The target was eukaryotic translation initiation factor 1: MSAIQNLHSFDPFADASKGDDLLPAGTEDYIHIRIQQRNGRKTLTTVQGIADDYDKKKLVKAFKKKFACNGTVIEHPEYGEVIQLQGDQRKNICQFLVEIGLAKDDQLKVHGF

The starting binder was a nanobody: QVQLVESGGGLVQAGGSLRLSCAASGRTYDTVQMGWFRQAQGKEREFVATIWEFGPRTYYTNSVKGRFTISRDDATNTVYLQMNSLKPEDTAIYYCAAKTTLGGRLGMPESEYNYWGQGTQVTVSS

Predicted structure:
């Protein structure tokens, strides 16, 4: 089971057990990557917390083509724009965001492993 | 597997304007940043301007700030360099380039760019 990371440079799939520890300054705004199920067997992946100056609709377009999945941007009452992709895309999203430099490993919190 | 084709170069008098275009084709969804470089005769290729593909961020080398504007048309996968108030020292071959990672070191070193166009000549006469 992955725990919440409070140190930079860790594998984004590693245990993030430090959820109750004080986070270093500048690490409070994580990108959260979650799995959720619509009807027990179908999986959606959500990406929350990408900075507002990124064009999330264009990012979803790239995700859909690269991961061969459906996706959209939804508006969440609390978190604002959230990316939603069909299937379990957690590994693909983490790899892509780090590869393109949008996020560092220590900015990603992957849930549901 | 991205192909870049520049156009719009030519001869222009000092103080004039020119607009360069860079049409991108192929697997463009892997590119995250586009840029312009230039190489004057007898000099090393130098960074001019860059634009993020997934946002409005731009960055310019100091010698072109306020005179050059980089922009993007997502419908045609084309990046532009509007060059105003041109000076003879702007004379160079201008190259379009694309990279697959955001960020990088200050000065945007050319080694971070994965794909390059063939270049287009810009000549500014006095």
């Amino acid at each position: 089971m992955s725990a919440i990371q409070n140190l930079h440079s860790f594998d984004p799939f590693a245990d993030a057990s430090k959820g109750d520890d004080l986070l270093p300054a500048g690490t409070e705004d994580y990108i959260h990557i979650r799995i959720q199920q619509r009807n027990g067997r179908k999986t959606l992946t959500t990406v929350q917390g990408i900075a507002d100056d990124y064009d999330k609709k264009k990012l979803v377009k790239a995700f859909k083509k690269k991961f061969a999945c459906n996706g959209t941007v939804i508006e969440h009452p609390e978190y604002g724009e959230v990316i939603q992709l069909q299937g379990d895309q957690r590994k693909n999203i983490c790899q892509f965001l780090v590869e393109i430099g949008l996020a560092k490993d220590d900015q990603l919190k992957v849930h549901g492993f | 597997q991205v192909q870049l084709v520049e156009s719009g170069g030519g001869l222009v008098q000092a103080g004039g304007s020119l607009r360069l275009s860079c049409a991108a084709s192929g697997r463009t969804y892997d590119t995250v940043q586009m840029g312009w470089f230039r190489q004057a005769q007898g000099k090393e290729r130098e960074f001019v301007a860059t634009i993020w593909e997934f946002g409005p961020r731009t960055y310019y080398t100091n010698s072109v700030k306020g005179r050059f504007t980089i922009s993007r048309d997502d419908a045609t996968n084309t990046v532009y360099l509007q060059m105003n108030s041109l000076k003879p020292e702007d004379t160079a071959i201008y190259y379009c380039a694309a990279k697959t990672t955001l960020g990088g070191r200050l000065g945007m070193p050319e080694s971070e760019y994965n794909y390059w166009g063939q270049g287009t000549q810009v000549t500014v006469s006095s």

Residues are numbered sequentially along each chain, not by an antibody scheme. Every structure and binding outcome here was computed, with no affinity measurement behind it.

The site combined nonpolar residues, including Leu59, Ala62 and Ile100, with helical lysines and a loop bearing acidic Asp53 and Asp55. The binder's CDR1 met target Lys65 and Lys66, CDR2 lay against the acidic loop and the adjoining helix, and CDR3 reached target Tyr54, Ile100 and Leu102. Each mutant was made from, and compared with, the best design so far, called the parent.

T100H, in CDR3, left predicted affinity about the same. Threonine and histidine both only grazed target Glu99 and Ile100, so although the binder shifted, the larger ring found no firm contact. The change was dropped.

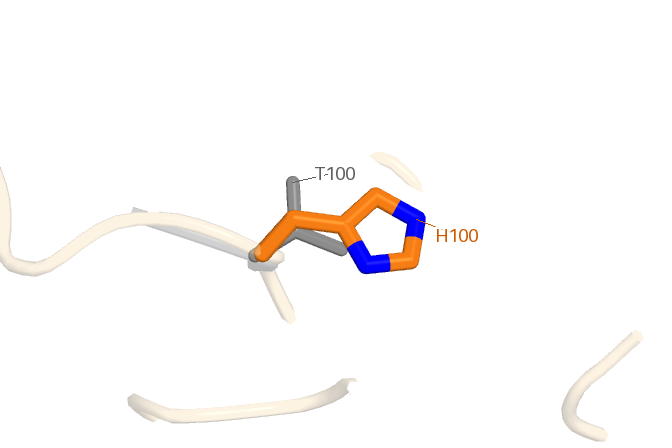
T100H is shown with the parent laid onto the new pose, old side chain gray and new orange; target residues, blue in other close-ups, are too distant to appear. Only one of the repeated predictions is pictured each time, with dashes for its possible hydrogen bonds; the text goes by what most predictions agree on, which may be fewer bonds.

T101V also had a neutral predicted effect and was not kept. Binder Thr101 had rested against target Ile100, whereas valine, with a methyl in place of the hydroxyl, only brushed Glu99, Ile100 and Gly101. That packing apparently contributed little.

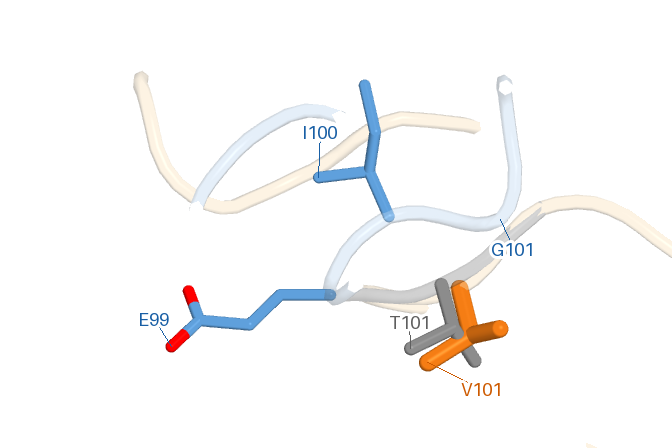
T101V is shown with target Glu99, Ile100 and Gly101.

F54W, in CDR2, was predicted to weaken binding. Binder Phe54 had nestled among target Lys58, Leu59, Ala62 and Ile100 while forming a backbone-to-backbone hydrogen bond with Asp55. The mutant could not be placed reliably, so its contacts were unknown, but the larger indole may not have fitted. Phenylalanine stayed.

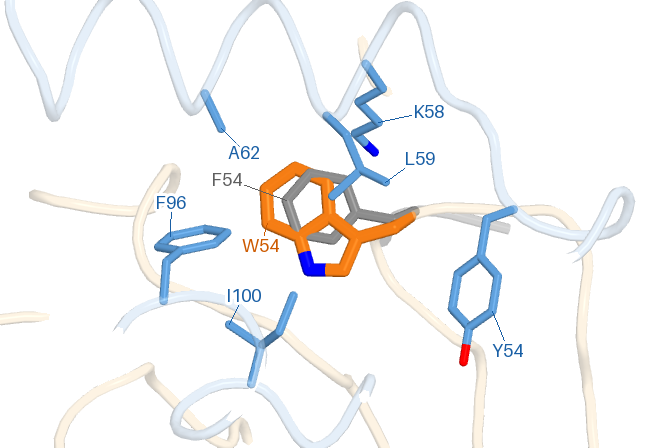
F54W is shown with target Tyr54, Lys58, Leu59, Ala62, Phe96 and Ile100.

With Y29E, in CDR1, predicted affinity decreased. Binder Tyr29 had lain against target Lys65. Glutamate could in principle pair with lysine, but no dependable binding arrangement emerged, suggesting that opposite charge was no substitute for the ring's packing.

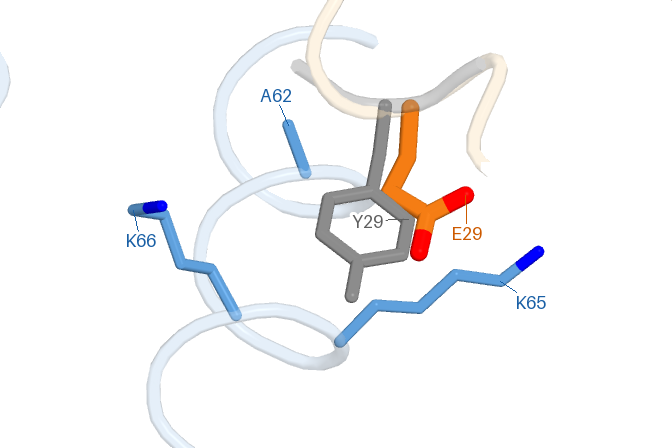
Y29E is laid onto the parent's pose beside target Ala62, Lys65 and Lys66.

The Y29K mutant was likewise predicted to bind more weakly. It put a positive charge where the ring had met target Lys65, and its placement was uncertain. Since both charges fared poorly, loss of the aromatic surface was a likelier common cause than repulsion. The parent kept Tyr29.

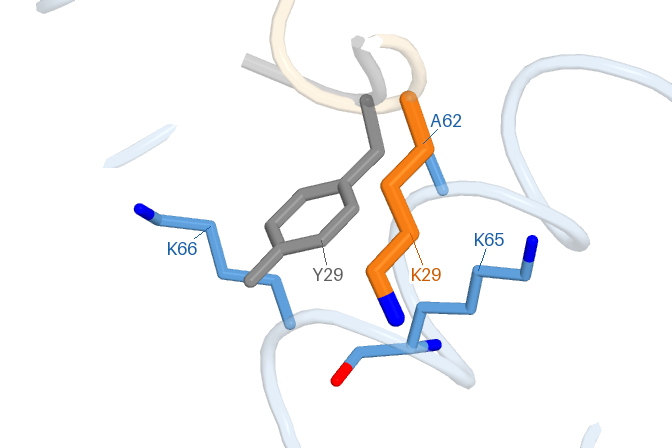
Y29K is laid onto the parent's pose beside target Ala62, Lys65 and Lys66.

For P56L, in CDR2, the predicted effect was negative. Binder Pro56 had sat against target Asp53, and leucine yielded no convincing complex. Proline restricts the backbone and may have held the loop in a suitable shape, so far as could be inferred. It remained in place.

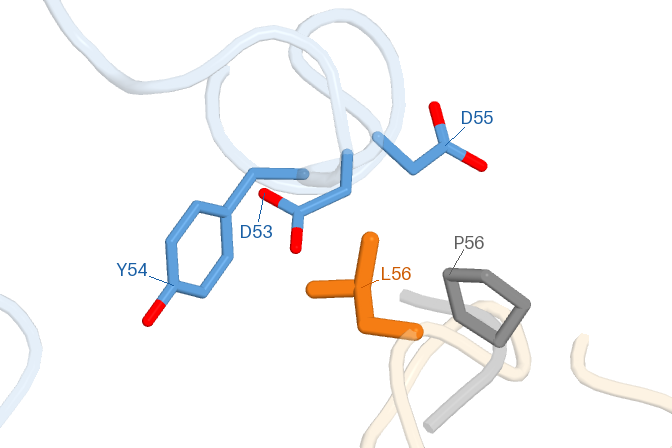
P56L is overlaid on the parent's pose with target Asp53, Tyr54 and Asp55.

R57N was predicted to weaken binding and was discarded. Binder Arg57 had formed a salt bridge with target Asp53, which the shorter, neutral asparagine could not reproduce. That loss plausibly explained why the mutant had no well-defined position on the target.

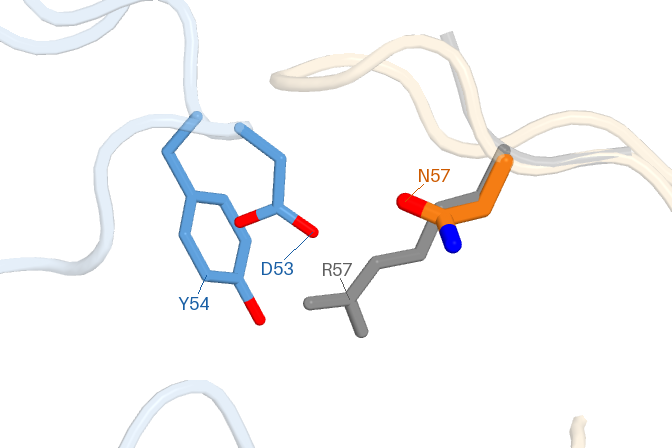
R57N is overlaid on the parent's pose with target Asp53 and Tyr54.

Predicted affinity decreased with F54M. A flexible chain replaced the ring that had contacted target Lys58, Leu59, Ala62 and Ile100, and no reliable complex resulted. Together with the tryptophan mutant, this suggested that the site needed phenylalanine's size and shape as well as its hydrophobicity. The starting design remained the parent.

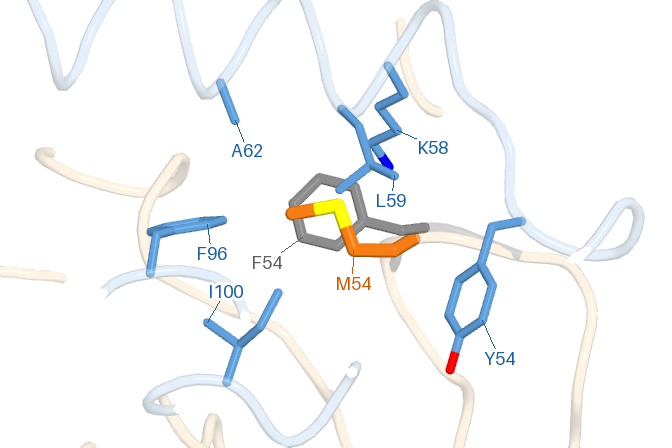
F54M is laid onto the parent's pose among target Tyr54, Lys58, Leu59, Ala62, Phe96 and Ile100.

G55R, in CDR2, was predicted to strengthen binding. Glycine had scarcely reached target Asp53 and Asp55, but arginine formed a salt bridge with Asp53, hydrogen-bonded to the backbone of Asp20 and leaned on Tyr54. The binder shifted, bringing its Phe54 against target Tyr54 and easing its Thr101 off target Ile100. A long, positive side chain appeared to suit these acidic loops, and this mutant became the parent.

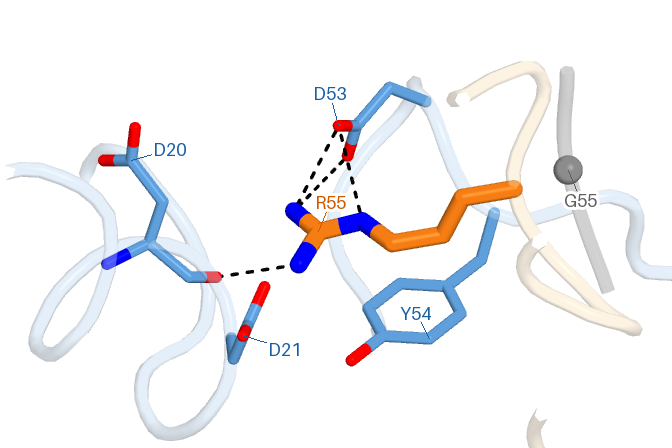
G55R is shown with the parent laid onto the new pose, near target Asp20, Asp21, Asp53 and Tyr54.

Adding T101R increased predicted affinity. In the parent, binder Thr101 hydrogen-bonded to the backbone of target Glu99. Arginine bonded to the backbones of both Val98 and Glu99 and rested on Gly101. Carbonyls at the end of a helix often lack partners, and arginine's several hydrogen-bond donors probably suited them. The new parent carried G55R/T101R.

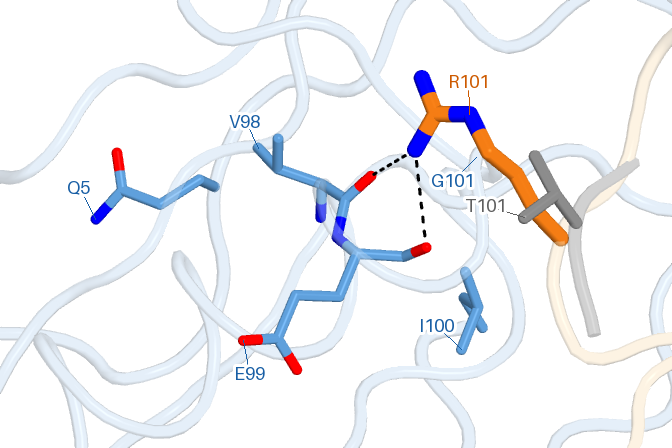
T101R is shown with target Gln5, Val98, Glu99, Ile100 and Gly101.

R57K made no appreciable difference to predicted binding and was not adopted. Binder Arg57 no longer paired with target Asp53 and only skimmed Asp21, while lysine made no lasting contact. There seemed to be little to lose here in this parent.

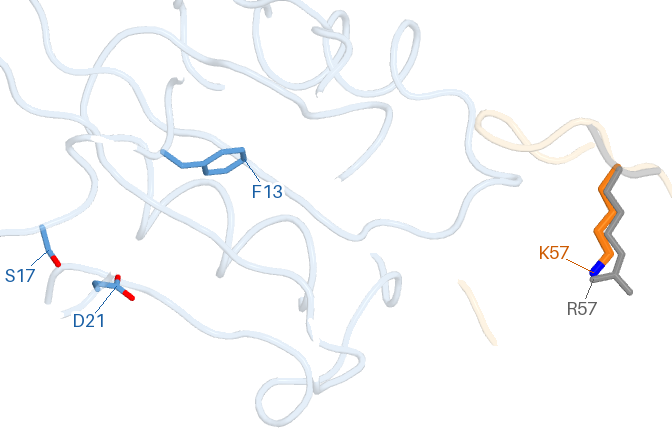
R57K is shown with target Phe13, Ser17 and Asp21.

W52N, in CDR2, had a negative predicted effect. Binder Trp52 had both packed against and hydrogen-bonded to target Asp21, which asparagine hardly reached. Binder Leu102 also lost its packing on target Tyr54, and binder Asp74 drew near the similarly charged target Asp55. The binder's Pro56 and Arg57 regained contact with target Asp53, evidently without making up the loss. Tryptophan was retained.

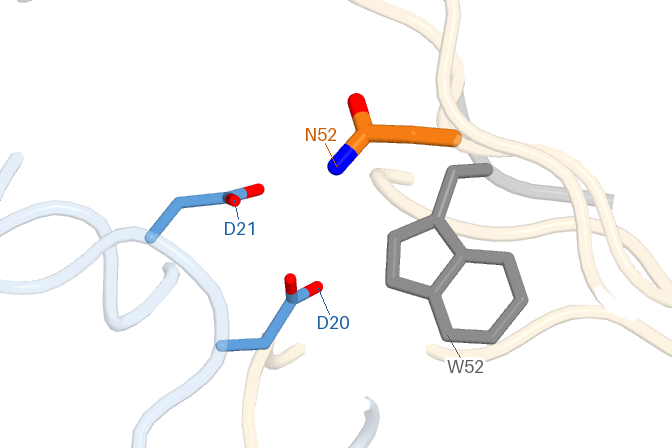
W52N is shown with target Asp20 and Asp21.

The R101I mutant was predicted to bind far more weakly and was rejected. Arginine's hydrogen bonds to the backbones of target Val98 and Glu99 gave way to packing against Phe96 and Ile100. The binder moved, and its Glu53 gained packing on target Lys58. Nonpolar contact appeared to be a poor exchange for those bonds.

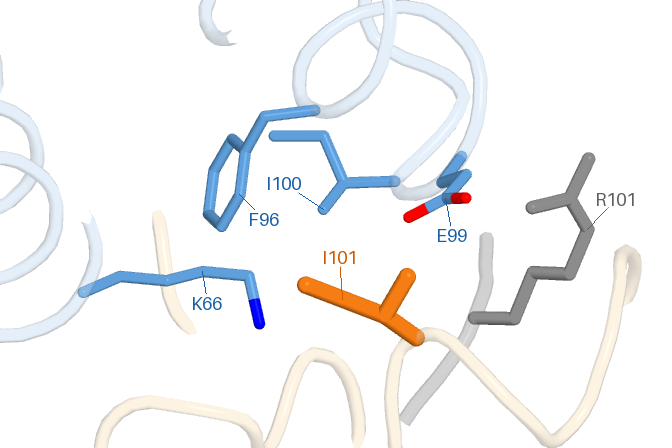
R101I is shown with the parent laid onto the new pose, near target Lys66, Phe96, Glu99 and Ile100.

D30N, in CDR1, left predicted affinity essentially unchanged. Binder Asp30 had formed a salt bridge with target Lys66, whereas asparagine, in a shifted complex, lightly touched Lys66, Phe96, Glu99 and Ile100. The bridge seemed dispensable, as ion pairs exposed to water often are. The parent stayed as it was.

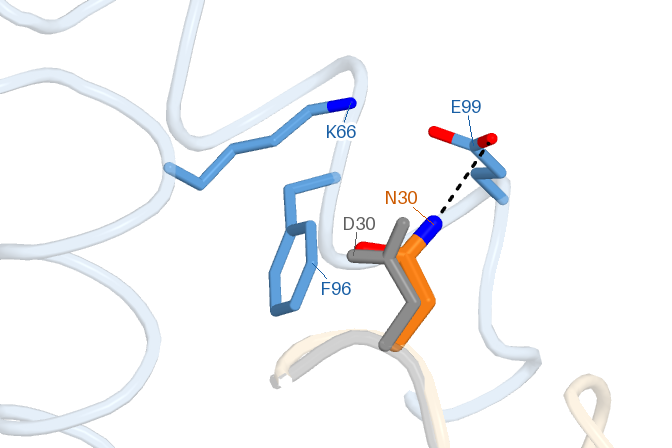
D30N is shown with the parent laid onto the new pose, near target Lys66, Phe96 and Glu99.

With R101G, predicted affinity decreased sharply. Glycine lost the bonds to target Val98 and Glu99 and only grazed the latter. As the binder shifted, its Leu102 lost a backbone hydrogen bond to target Ile100 and packing on target Tyr54 and Leu102, while its Asp30 approached the negative target Glu99. New packing by binder Glu53 and Phe54 did not compensate. Arg101, which was kept, may therefore have helped seat its CDR3 neighbour.

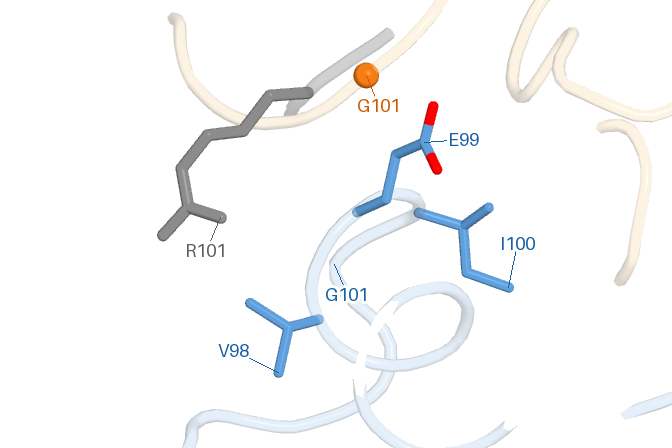
R101G is shown with target Val98, Glu99, Ile100 and Gly101.

The E53M mutant, changed in CDR2, was predicted to bind more tightly. Methionine kept the backbone hydrogen bond to target Lys58 but gave up glutamate's salt bridge to it. Elsewhere, binder Asp30 traded its bridge with target Lys66 for packing on Phe96, binder Pro56 settled against target Asp53, and binder Asp74 neared the like charge of target Asp55. These contacts did not clearly explain the gain, though shedding a negative charge near an acidic loop may have helped. The parent became E53M/G55R/T101R.

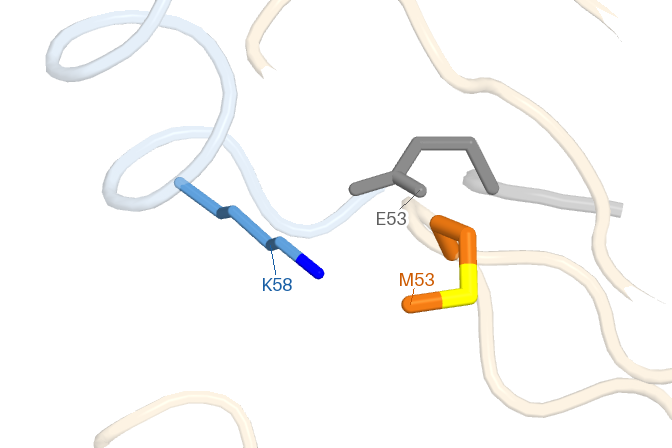
E53M is shown with target Lys58.

On this parent, D30N was predicted to weaken binding and was dropped. Aspartate and asparagine both lay against target Phe96, and although the binder shifted, the contacts offered no clear cause. A change that had been neutral in one parent thus carried a cost in another.

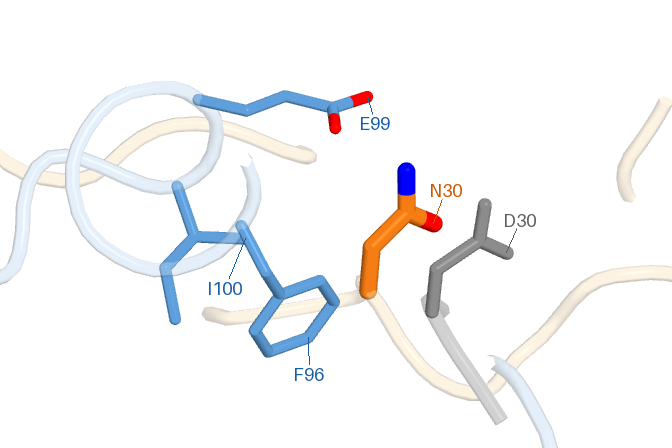
D30N is shown with target Phe96, Glu99 and Ile100.

For R105S, in CDR3, the predicted effect was negligible. Neither arginine nor serine held a consistent contact with the target, which probably explained the tolerance. The change was not carried forward.

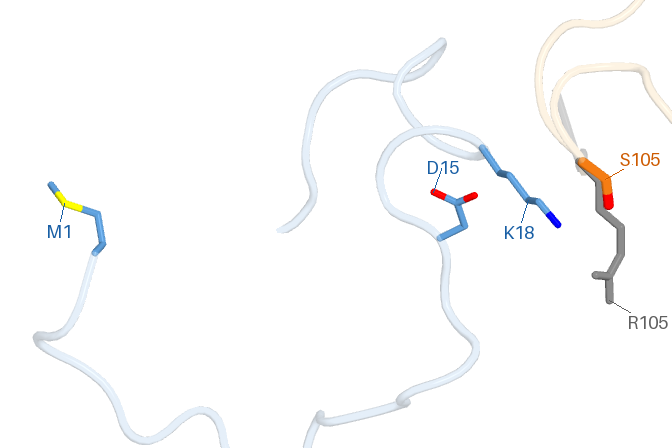
R105S is shown with target Met1, Asp15 and Lys18.

R57K, made on the current parent, again left predicted binding about level. This time binder Arg57 had a salt bridge with target Asp21, and lysine made no stable contact. That bridge apparently added little, and the parent was unchanged.

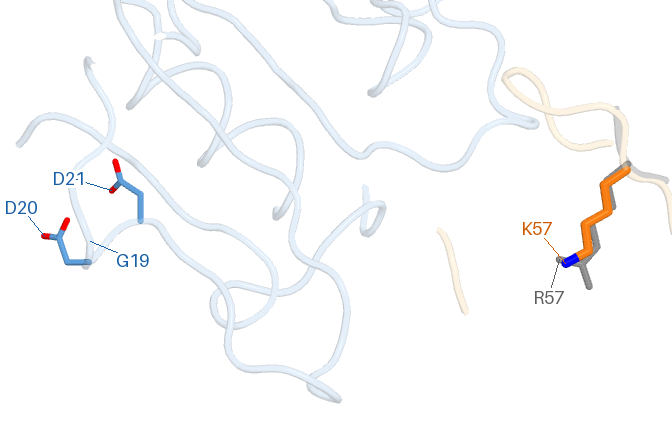
R57K is shown with target Gly19, Asp20 and Asp21.

The best design overall was E53M/G55R/T101R. It was predicted to bind far more tightly than the starting nanobody, with moderate confidence in the modelled interface.

Its sequence was: QVQLVESGGGLVQAGGSLRLSCAASGRTYDTVQMGWFRQAQGKEREFVATIWMFRPRTYYTNSVKGRFTISRDDATNTVYLQMNSLKPEDTAIYYCAAKTRLGGRLGMPESEYNYWGQGTQVTVSS

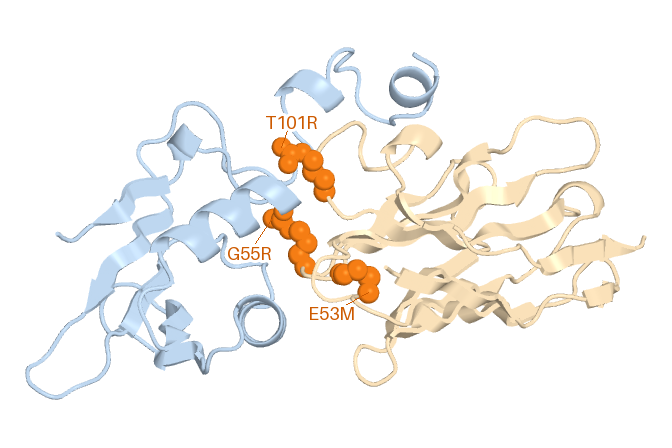
The whole final complex is shown with the target pale blue, the binder pale orange and the side chains changed by E53M/G55R/T101R as orange spheres.

The predictions favored a binder that held this target mainly through CDR2 and CDR3. In CDR2, that meant phenylalanine at 54 against target Tyr54, Lys58, Leu59 and Ala62, tryptophan at 52 against target Asp21, and proline at 56. They also favored arginine at binder position 55, which ended up pairing with target Asp21 and Asp53, and neutral methionine over glutamate at binder position 53. In CDR3, they favored arginine at 101, donating hydrogen bonds to the backbones of target Val98 and Glu99. Binder Leu102 added packing and a backbone bond beside it, though it was never varied. In CDR1, tyrosine at 29 was preferred, as was aspartate at 30 once Met53 was present.

The predictions disfavored isoleucine or glycine in place of binder Arg101 most strongly. They also went against tryptophan or methionine at binder position 54, either charge at 29, leucine at 56, and asparagine at 52 or, in the starting design, at 57. The changes tried at binder positions 100 and 105 made little difference. Salt bridges alone were an uneven guide, since several could be lost without lowering predicted affinity, while both favored new arginines combined packing with hydrogen bonding to the target.